# Fitting a helical minibinder to an acidic surface of a Toprim domain

A carboxylate is costly to cover: once it loses its surrounding water, it needs other polar partners. This site on a Toprim domain-containing protein from the Terrabacteria group posed that problem repeatedly, with aspartates and glutamates set among exposed loop backbone and small nonpolar patches.

Target sequence: MAGCVMIVEGKTDKERLLRVLAEPVTILCTYGSYSLEKGEKLLAQTEVADADEIYLFTDEDDSGKKLRTHLSEDFPDAIHLHTPKMYREVADTPLSVLAEILERAGFAVIVPHPDLGER

Starting minibinder: NLNRRIAELWVERDFYIRIVRYYRRALFRLERRMGGSRRLRAEYNEYYRQYEIYRGYLRVVKEQLKRLLAERKRLRAQQ

Here is the predicted structure of the unmutated complex.
Amino acid sequence: MAGCVMIVEGKTDKERLLRVLAEPVTILCTYGSYSLEKGEKLLAQTEVADADEIYLFTDEDDSGKKLRTHLSEDFPDAIHLHTPKMYREVADTPLSVLAEILERAGFAVIVPHPDLGER
Amino acid sequence: NLNRRIAELWVERDFYIRIVRYYRRALFRLERRMGGSRRLRAEYNEYYRQYEIYRGYLRVVKEQLKRLLAERKRLRAQQ
Repeated sequence: MAGCVMIVEGKTDKERLLRVLAEPVTILCTYGSYSLEKGEKLLAQTEVADADEIYLFTDEDDSGKKLRTHLSEDFPDAIHLHTPKMYREVADTPLSVLAEILERAGFAVIVPHPDLGER
Repeated sequence: NLNRRIAELWVERDFYIRIVRYYRRALFRLERRMGGSRRLRAEYNEYYRQYEIYRGYLRVVKEQLKRLLAERKRLRAQQ
């Protein structure tokens, strides 16, 4: 069932988010520097064209912020997700924190054990 | 004004997203349980009909948002 696409930087981000999500979400990775060509390829993907919701969940470091700005130009109505300031990268964010972010955005999540959130 | 209309559309979009997500999750759960049940298949079909209706409303709002966001960007670039 199509409906929800989340755009992240890389495979480790995707894998970490999939450990927390309890519903189907297509996660697409940009991998490296964003270009006009990458943007066009991303927009052409069937999952993106059919999506009800596009989420941008890039890192909060300088490269992630630049990527988010470029993605926002291609996806002006996208929903933006952010890690707290102390966690610069999605892949380094504790699972419990990611679960909270995703749950507040309305996703079904696997609630990690509080003492094992960073795992 | 333009900024006010955009804000109203964001609220409307969030409203329809919640409804669409509710039906998507319900359909996901029903699909796993249906088997050969005629009753569950009928419930699935009714939920799917509602899901498609609200997806249509969401699409209209998203298209309106895209147009207004593009217009605001154009006006800001003239400064």

The 79-residue binder met the site with two helices. Helix 1 ran past target residues D77, E53, G106 and P24, while helix 2 lay along target residues M1, D52 and P76. Each variant was made from, and compared with, the best design up to that point, called the working design. Every structure and effect described here was predicted, and none was measured.

## 1. Position 24

Changing R to I at position 24 had a strongly negative predicted effect. From helix 1, the arginine had formed salt bridges with target D52 and E53, and without it the binder could not be placed reliably. A nonpolar side chain probably left those neighboring carboxylates uncompensated.

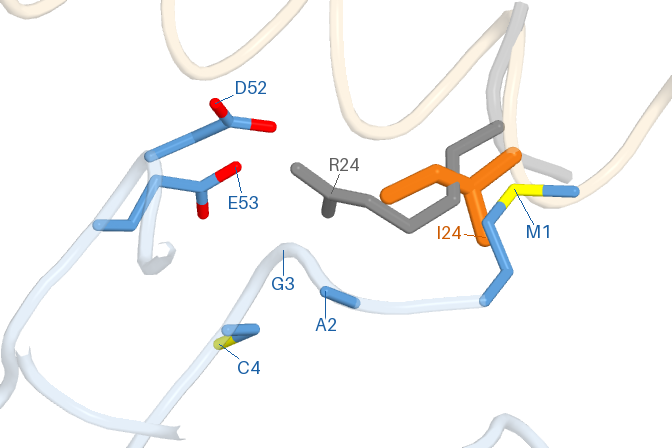
R to I at position 24, laid onto the earlier pose, with the old side chain gray, the new one orange and target residues, including D52 and E53, blue. Here and below, any dashes link polar atoms that lie close in one sampled model; a bond that most other predictions lack is treated as absent in the text.

## 2. Position 12

The substitution of E to Q at position 12 was predicted to be harmless, leaving the ranking about the same. Neither side chain made steady contact with the target, which plausibly explained why removing the charge mattered so little. The starting sequence remained the working design.

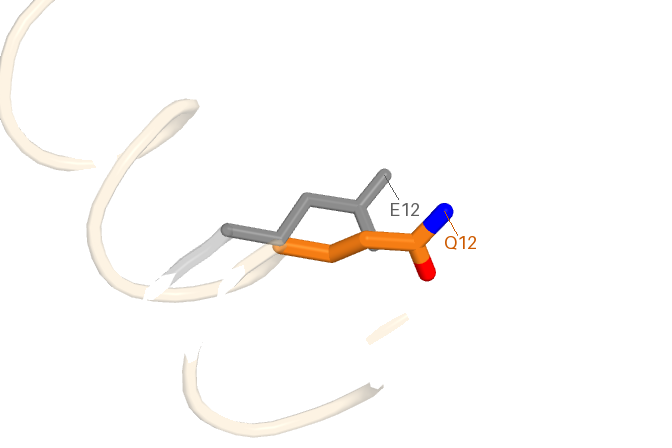
E to Q at position 12, with no target residue close enough to be drawn.

## 3. Positions 20 and 27

A variant combining V to Y at position 20 with L to Y at position 27 underperformed in silico. Binder V20 had rested against target D52, and binder L27 against target M1. No dependable complex emerged with the tyrosines. Their bulky rings may have crowded the interface, but neither could be blamed individually.

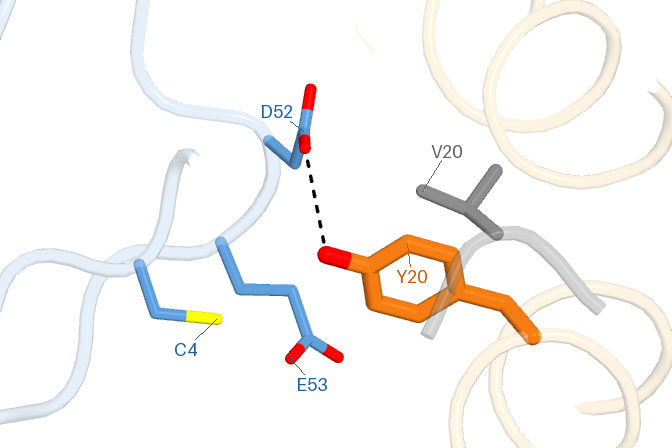
V to Y at position 20, beside target C4, D52 and E53.

## 4. Position 21

With R to E at position 21, the design ranked far lower. The arginine had formed a salt bridge with target E53, hydrogen-bonded to target Y55 and the A105 backbone, and lain against target G106. The variant's binding geometry was uncertain, but glutamate would be expected to repel the carboxylate that arginine had attracted.

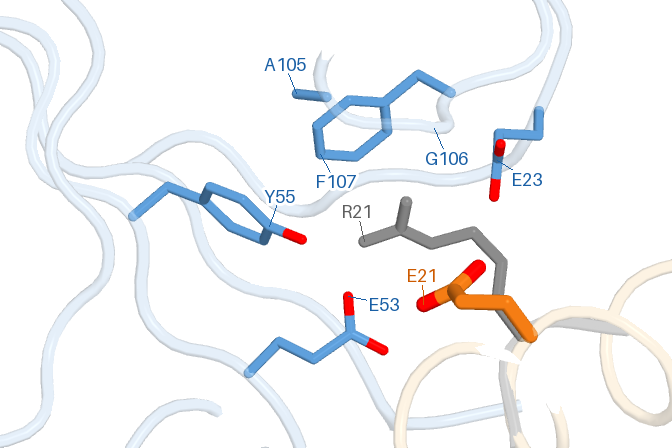
R to E at position 21, laid onto the earlier pose near target E53, Y55, A105 and G106.

## 5. Position 21

Substituting R to H at position 21 was predicted to be harmful, and it gave no trustworthy placement. Histidine is shorter than arginine and mostly uncharged at neutral pH, so it probably could not replace the salt bridge to target E53. Its milder penalty compared with glutamate was consistent with removing a charge rather than reversing it.

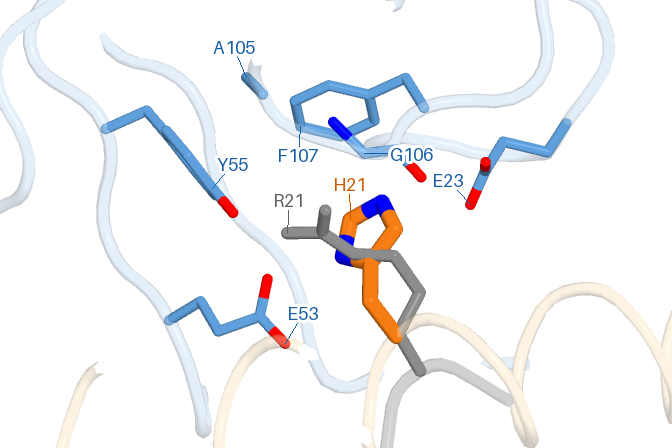
R to H at position 21, near target E53, Y55, A105 and G106.

## 6. Position 28

The variant with F to W at position 28 outperformed the working design in silico. Phenylalanine had lain against target P24, whereas the larger indole covered target E23 as well. Elsewhere, binder R21 settled against target E53 and binder Y48 against target M1, while binder R55 lost its packing with target D52. A broader aromatic face likely suited this proline-containing loop, and W28 was carried forward.

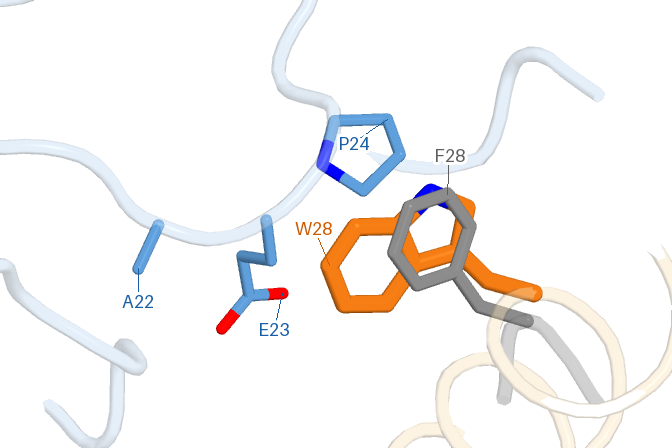
F to W at position 28, beside target A22, E23 and P24.

## 7. Positions 17 and 62

Together, I to Q at position 17 and K to D at position 62 had a strongly negative predicted effect. Binder I17 had leaned on target E53, and binder K62 had hydrogen-bonded to the backbone of target A51 and D52. The variant could not be positioned with confidence. Aspartate cannot donate those bonds and would add negative charge near an acidic loop, although the glutamine may also have contributed.

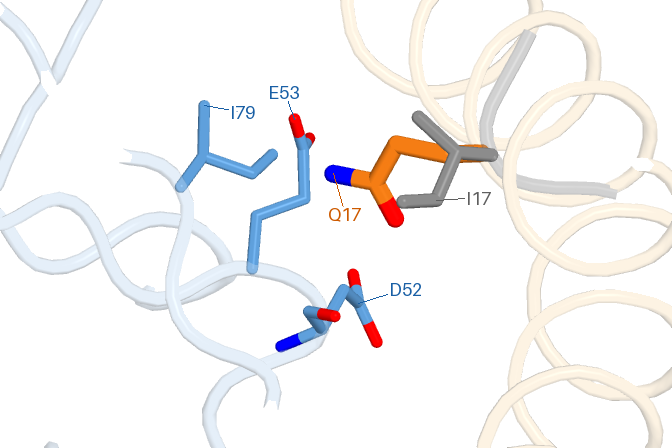
I to Q at position 17, laid onto the earlier pose near target D52, E53 and I79.

## 8. Position 55

Exchanging R to K at position 55 lowered the ranking. On helix 2, lysine preserved the salt bridge to target D52 and lay against that residue, but lost arginine's hydrogen bond to the target D50 backbone. Charge alone seemed insufficient here, perhaps because the branched guanidinium group could serve a carboxylate and a backbone carbonyl at once.

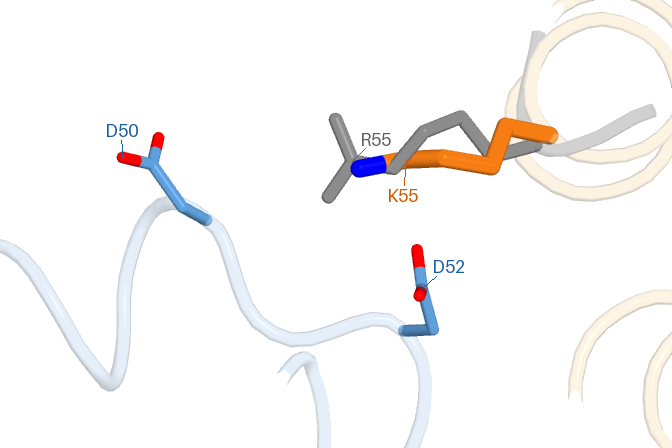
R to K at position 55, with target D50 and D52.

## 9. Position 69

The predicted effect of L to V at position 69 was negative. Leucine had reached from helix 2 to target P76, which the shorter valine only grazed. Binder K62 gained a salt bridge to target D77, but binder R13 and R21 lost packing against target I79 and E53, respectively. Nonpolar reach appeared to matter at this end of the interface.

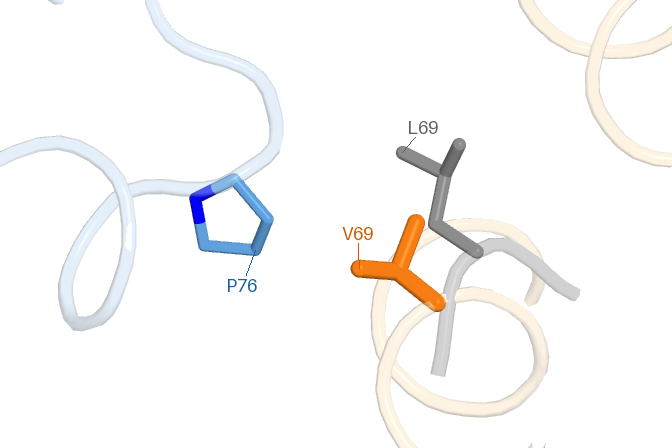
L to V at position 69, beside target P76.

## 10. Position 21

Changing R to K at position 21 was predicted to be helpful. Lysine kept the salt bridge to target E53 and the hydrogen bond to target Y55, and also nestled against target Y55, G106 and F107. Binder R18 and R24 gained hydrogen bonds to the backbone of target R104 and G3, respectively, though some packing was lost elsewhere. The slimmer cation apparently fitted this recess better, and K21 joined the working design.

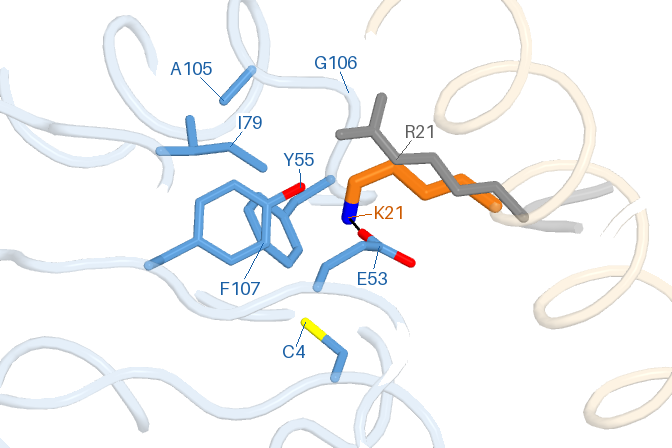
R to K at position 21, among target E53, Y55, G106 and F107.

## 11. Position 17

A variant carrying I to V at position 17 ranked higher and became the working design. Valine, smaller by one methylene group, touched target E53 and I79 just as isoleucine had. The only other change was that binder K21 no longer lay against target Y55, so the contacts did not explain the gain.

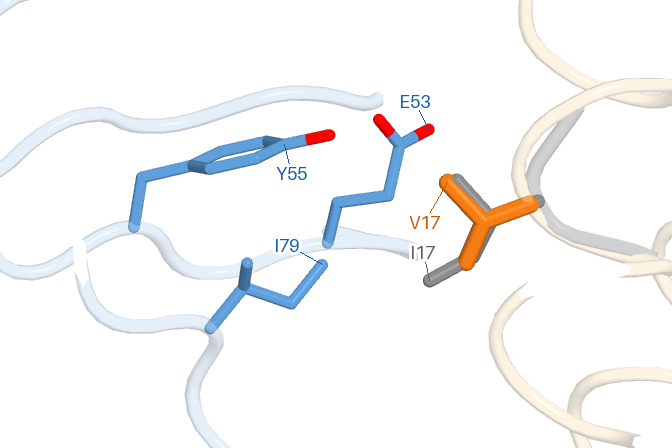
I to V at position 17, with target E53, Y55 and I79.

## 12. Position 21

The reversion of K to R at position 21 underperformed in silico. Arginine retained the polar contacts with target E53 and Y55 and added a hydrogen bond to the target A105 backbone, but gave up the fit against target G106 and F107. Binder R13 and R18 also lost their hydrogen bonds to the target backbone. New contacts around target D52 apparently did not compensate, and lysine stayed.

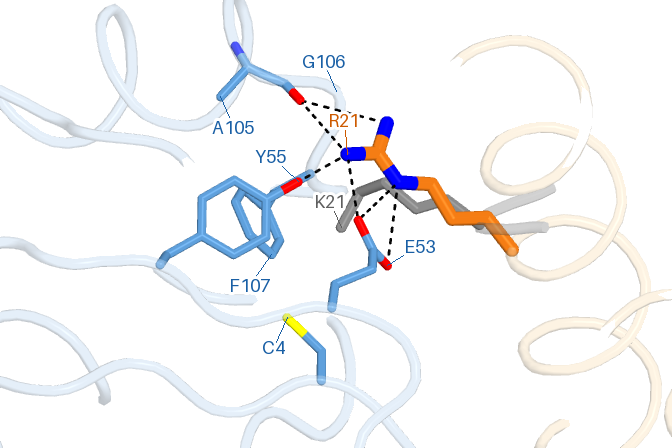
K to R at position 21, among target E53, Y55, A105, G106 and F107.

## 13. Position 18

The predicted effect of R to E at position 18 was roughly neutral. Arginine's hydrogen bond to the backbone of target R104 disappeared, and glutamate found no steady partner. That bond therefore seemed dispensable, a reminder that a modelled contact need not contribute much. The working design kept R18.

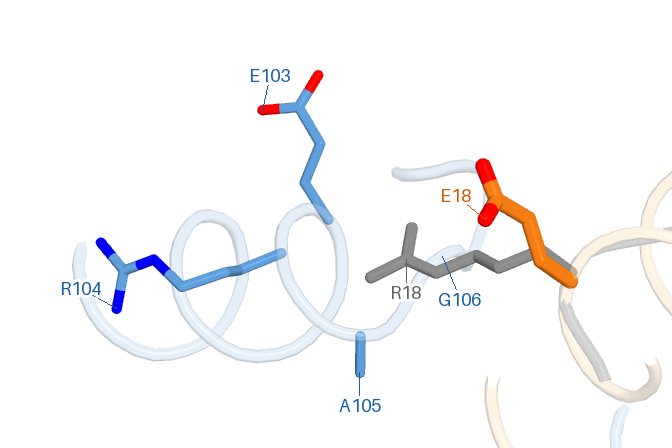
R to E at position 18, near target E103, R104, A105 and G106.

## 14. Position 51

With Y to R at position 51, the variant ranked lower. The helix 2 tyrosine had only brushed target M1, A2 and D52, but arginine held no steady contact at all, and binder R24 lost its hydrogen bond to the target G3 backbone. The ring may have helped organize the region around the target's N-terminus in a way that extra positive charge could not.

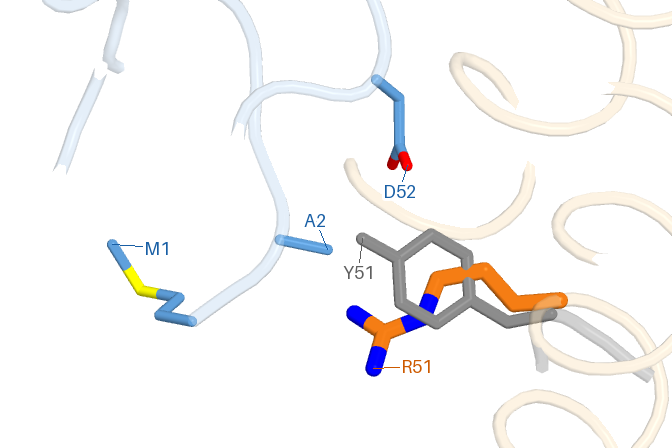
Y to R at position 51, beside target M1, A2 and D52.

## 15. Position 20

Substituting V to N at position 20 was predicted to be harmful. Valine had lightly touched target D52 and E53, and asparagine skimmed only the latter. More changed nearby: target D52 lost its salt bridge with binder R24 and its contact with binder L58, while gaining a salt bridge with binder R59. A small nonpolar residue may have helped keep these neighbors in a favorable arrangement.

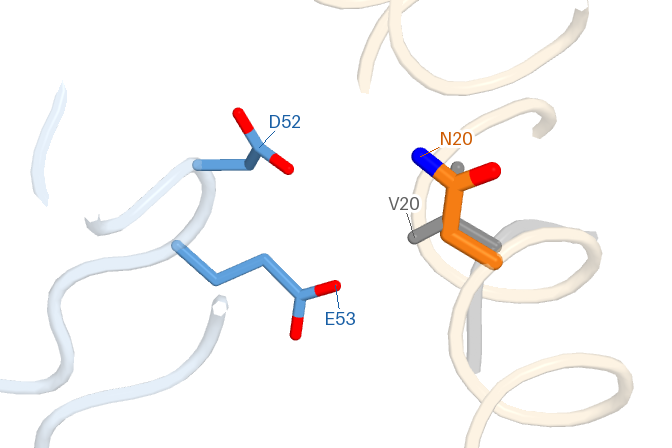
V to N at position 20, with target D52 and E53.

## 16. Positions 21 and 62

Pairing K to R at position 21 with K to A at position 62 made the design rank far lower, and no reliable binding mode emerged. Alanine could not reproduce lysine's hydrogen bonds to the backbone of target A51 and D52. Because the position 21 substitution alone had cost less in variant 12, losing binder K62 probably deepened the penalty.

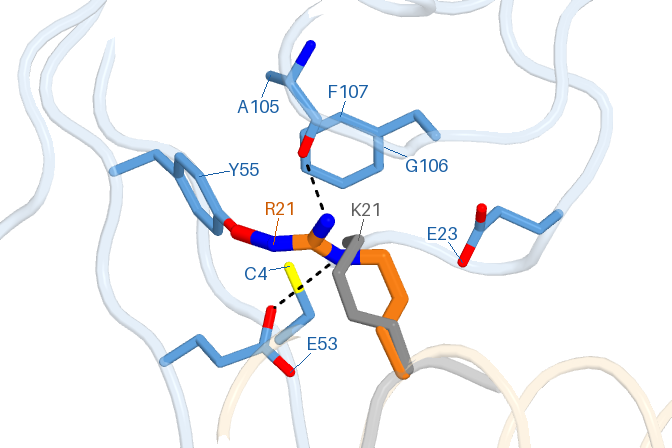
K to R at position 21, near target E53, Y55, G106 and F107.

## 17. Positions 25 and 65

The combination of R to E at position 25 and L to E at position 65 underperformed severely in silico. Binder R25 had formed a salt bridge with target E23, hydrogen-bonded to the target G106 backbone and touched target A108. Binder L65 had rested against target D77. The variant's placement was unresolved. Both glutamates would have faced acidic residues, making repulsion plausible, but their separate effects were unknown.

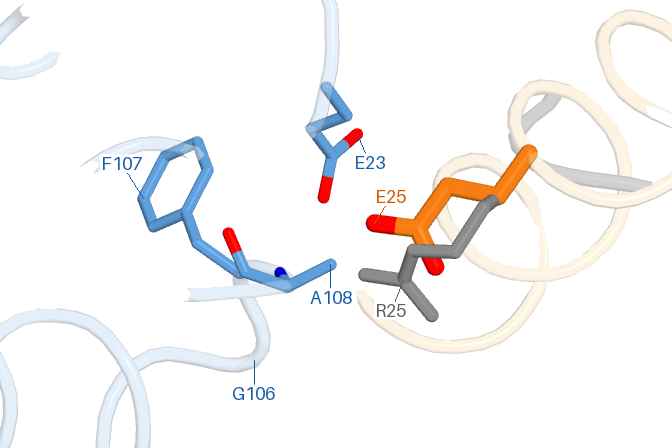
R to E at position 25, laid onto the earlier pose near target E23, G106, F107 and A108.

## 18. Positions 10 and 26

Introducing W to Y at position 10 with A to G at position 26 had a positive predicted effect. Neither old residue had made steady target contact; tyrosine just reached target P76, and glycine touched no target residue. Binder V20 and Y51 gained contacts with target D52, while the losses included the hydrogen bond from binder K21 to target Y55. These shifts offered no clear explanation, especially as glycine usually destabilizes helices. Both substitutions were carried forward, with neither credited alone.

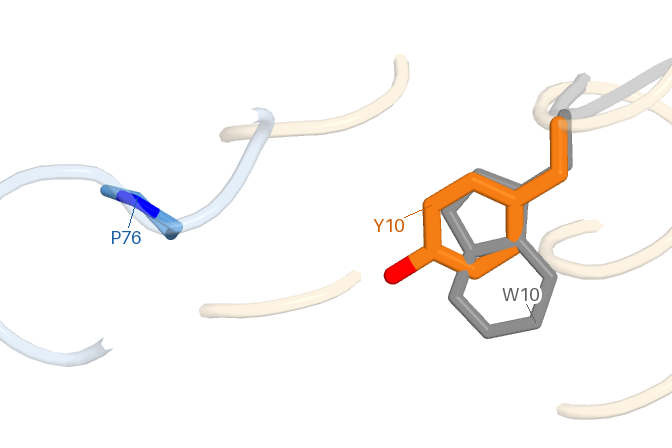
W to Y at position 10, near target P76.

## 19. Positions 18 and 21

A variant with R to W at position 18 and K to Q at position 21 ranked lower. Tryptophan lost the hydrogen bond to the target R104 backbone. Glutamine hydrogen-bonded to target Y55 and the A105 backbone, but could not form a salt bridge with target E53. Since position 18 had tolerated glutamate, the missing charge at position 21 was the likelier cause, although it was not isolated.

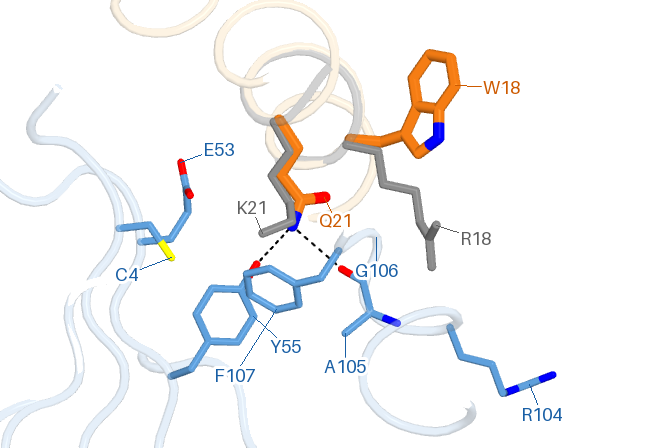
K to Q at position 21 and R to W at position 18, near target E53, Y55, R104, A105 and G106.

## The final design and what the target favored

The best design overall was variant 18, which ranked far higher than the start and had a confidently predicted interface. It carried W to Y at position 10, I to V at position 17, R to K at position 21, A to G at position 26 and F to W at position 28.

Final sequence: NLNRRIAELYVERDFYVRIVKYYRRGLWRLERRMGGSRRLRAEYNEYYRQYEIYRGYLRVVKEQLKRLLAERKRLRAQQ

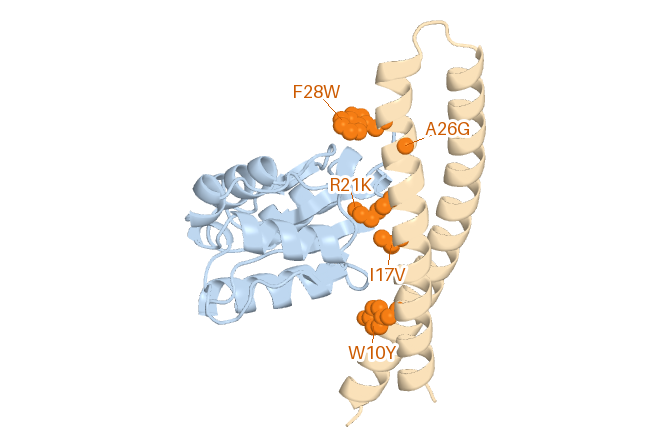
The whole final complex, with the target pale blue, the binder pale orange and the side chains that differ from the start as orange spheres.

The predictions favored positive side chains matched in shape to their partners. On helix 1, these were arginine at position 24, spanning target D52 and E53, and lysine at position 21, pairing with target E53 beside G106 and F107. On helix 2, they were arginine at position 55 and lysine at position 62, both engaging the target loop around D52. Binder R25 paired with target E23, although it was never changed alone.

Around these charges, the predictions favored valine at binder positions 17 and 20, tryptophan at 28 against target E23 and P24, tyrosine at 51, and leucine at 69 to reach target P76. Binder positions 12 and 18 each tolerated a change in charge, while binder Y10 and G26 were supported only as a pair.

The changes to avoid, by the same predictions, were removing the central cations, placing acids opposite the target's carboxylates, making position 20 polar or possibly bulky, and shortening the side chain at position 69. Adding positive charge without a partner did not help, and arginine and lysine were not interchangeable: the better choice depended on the position.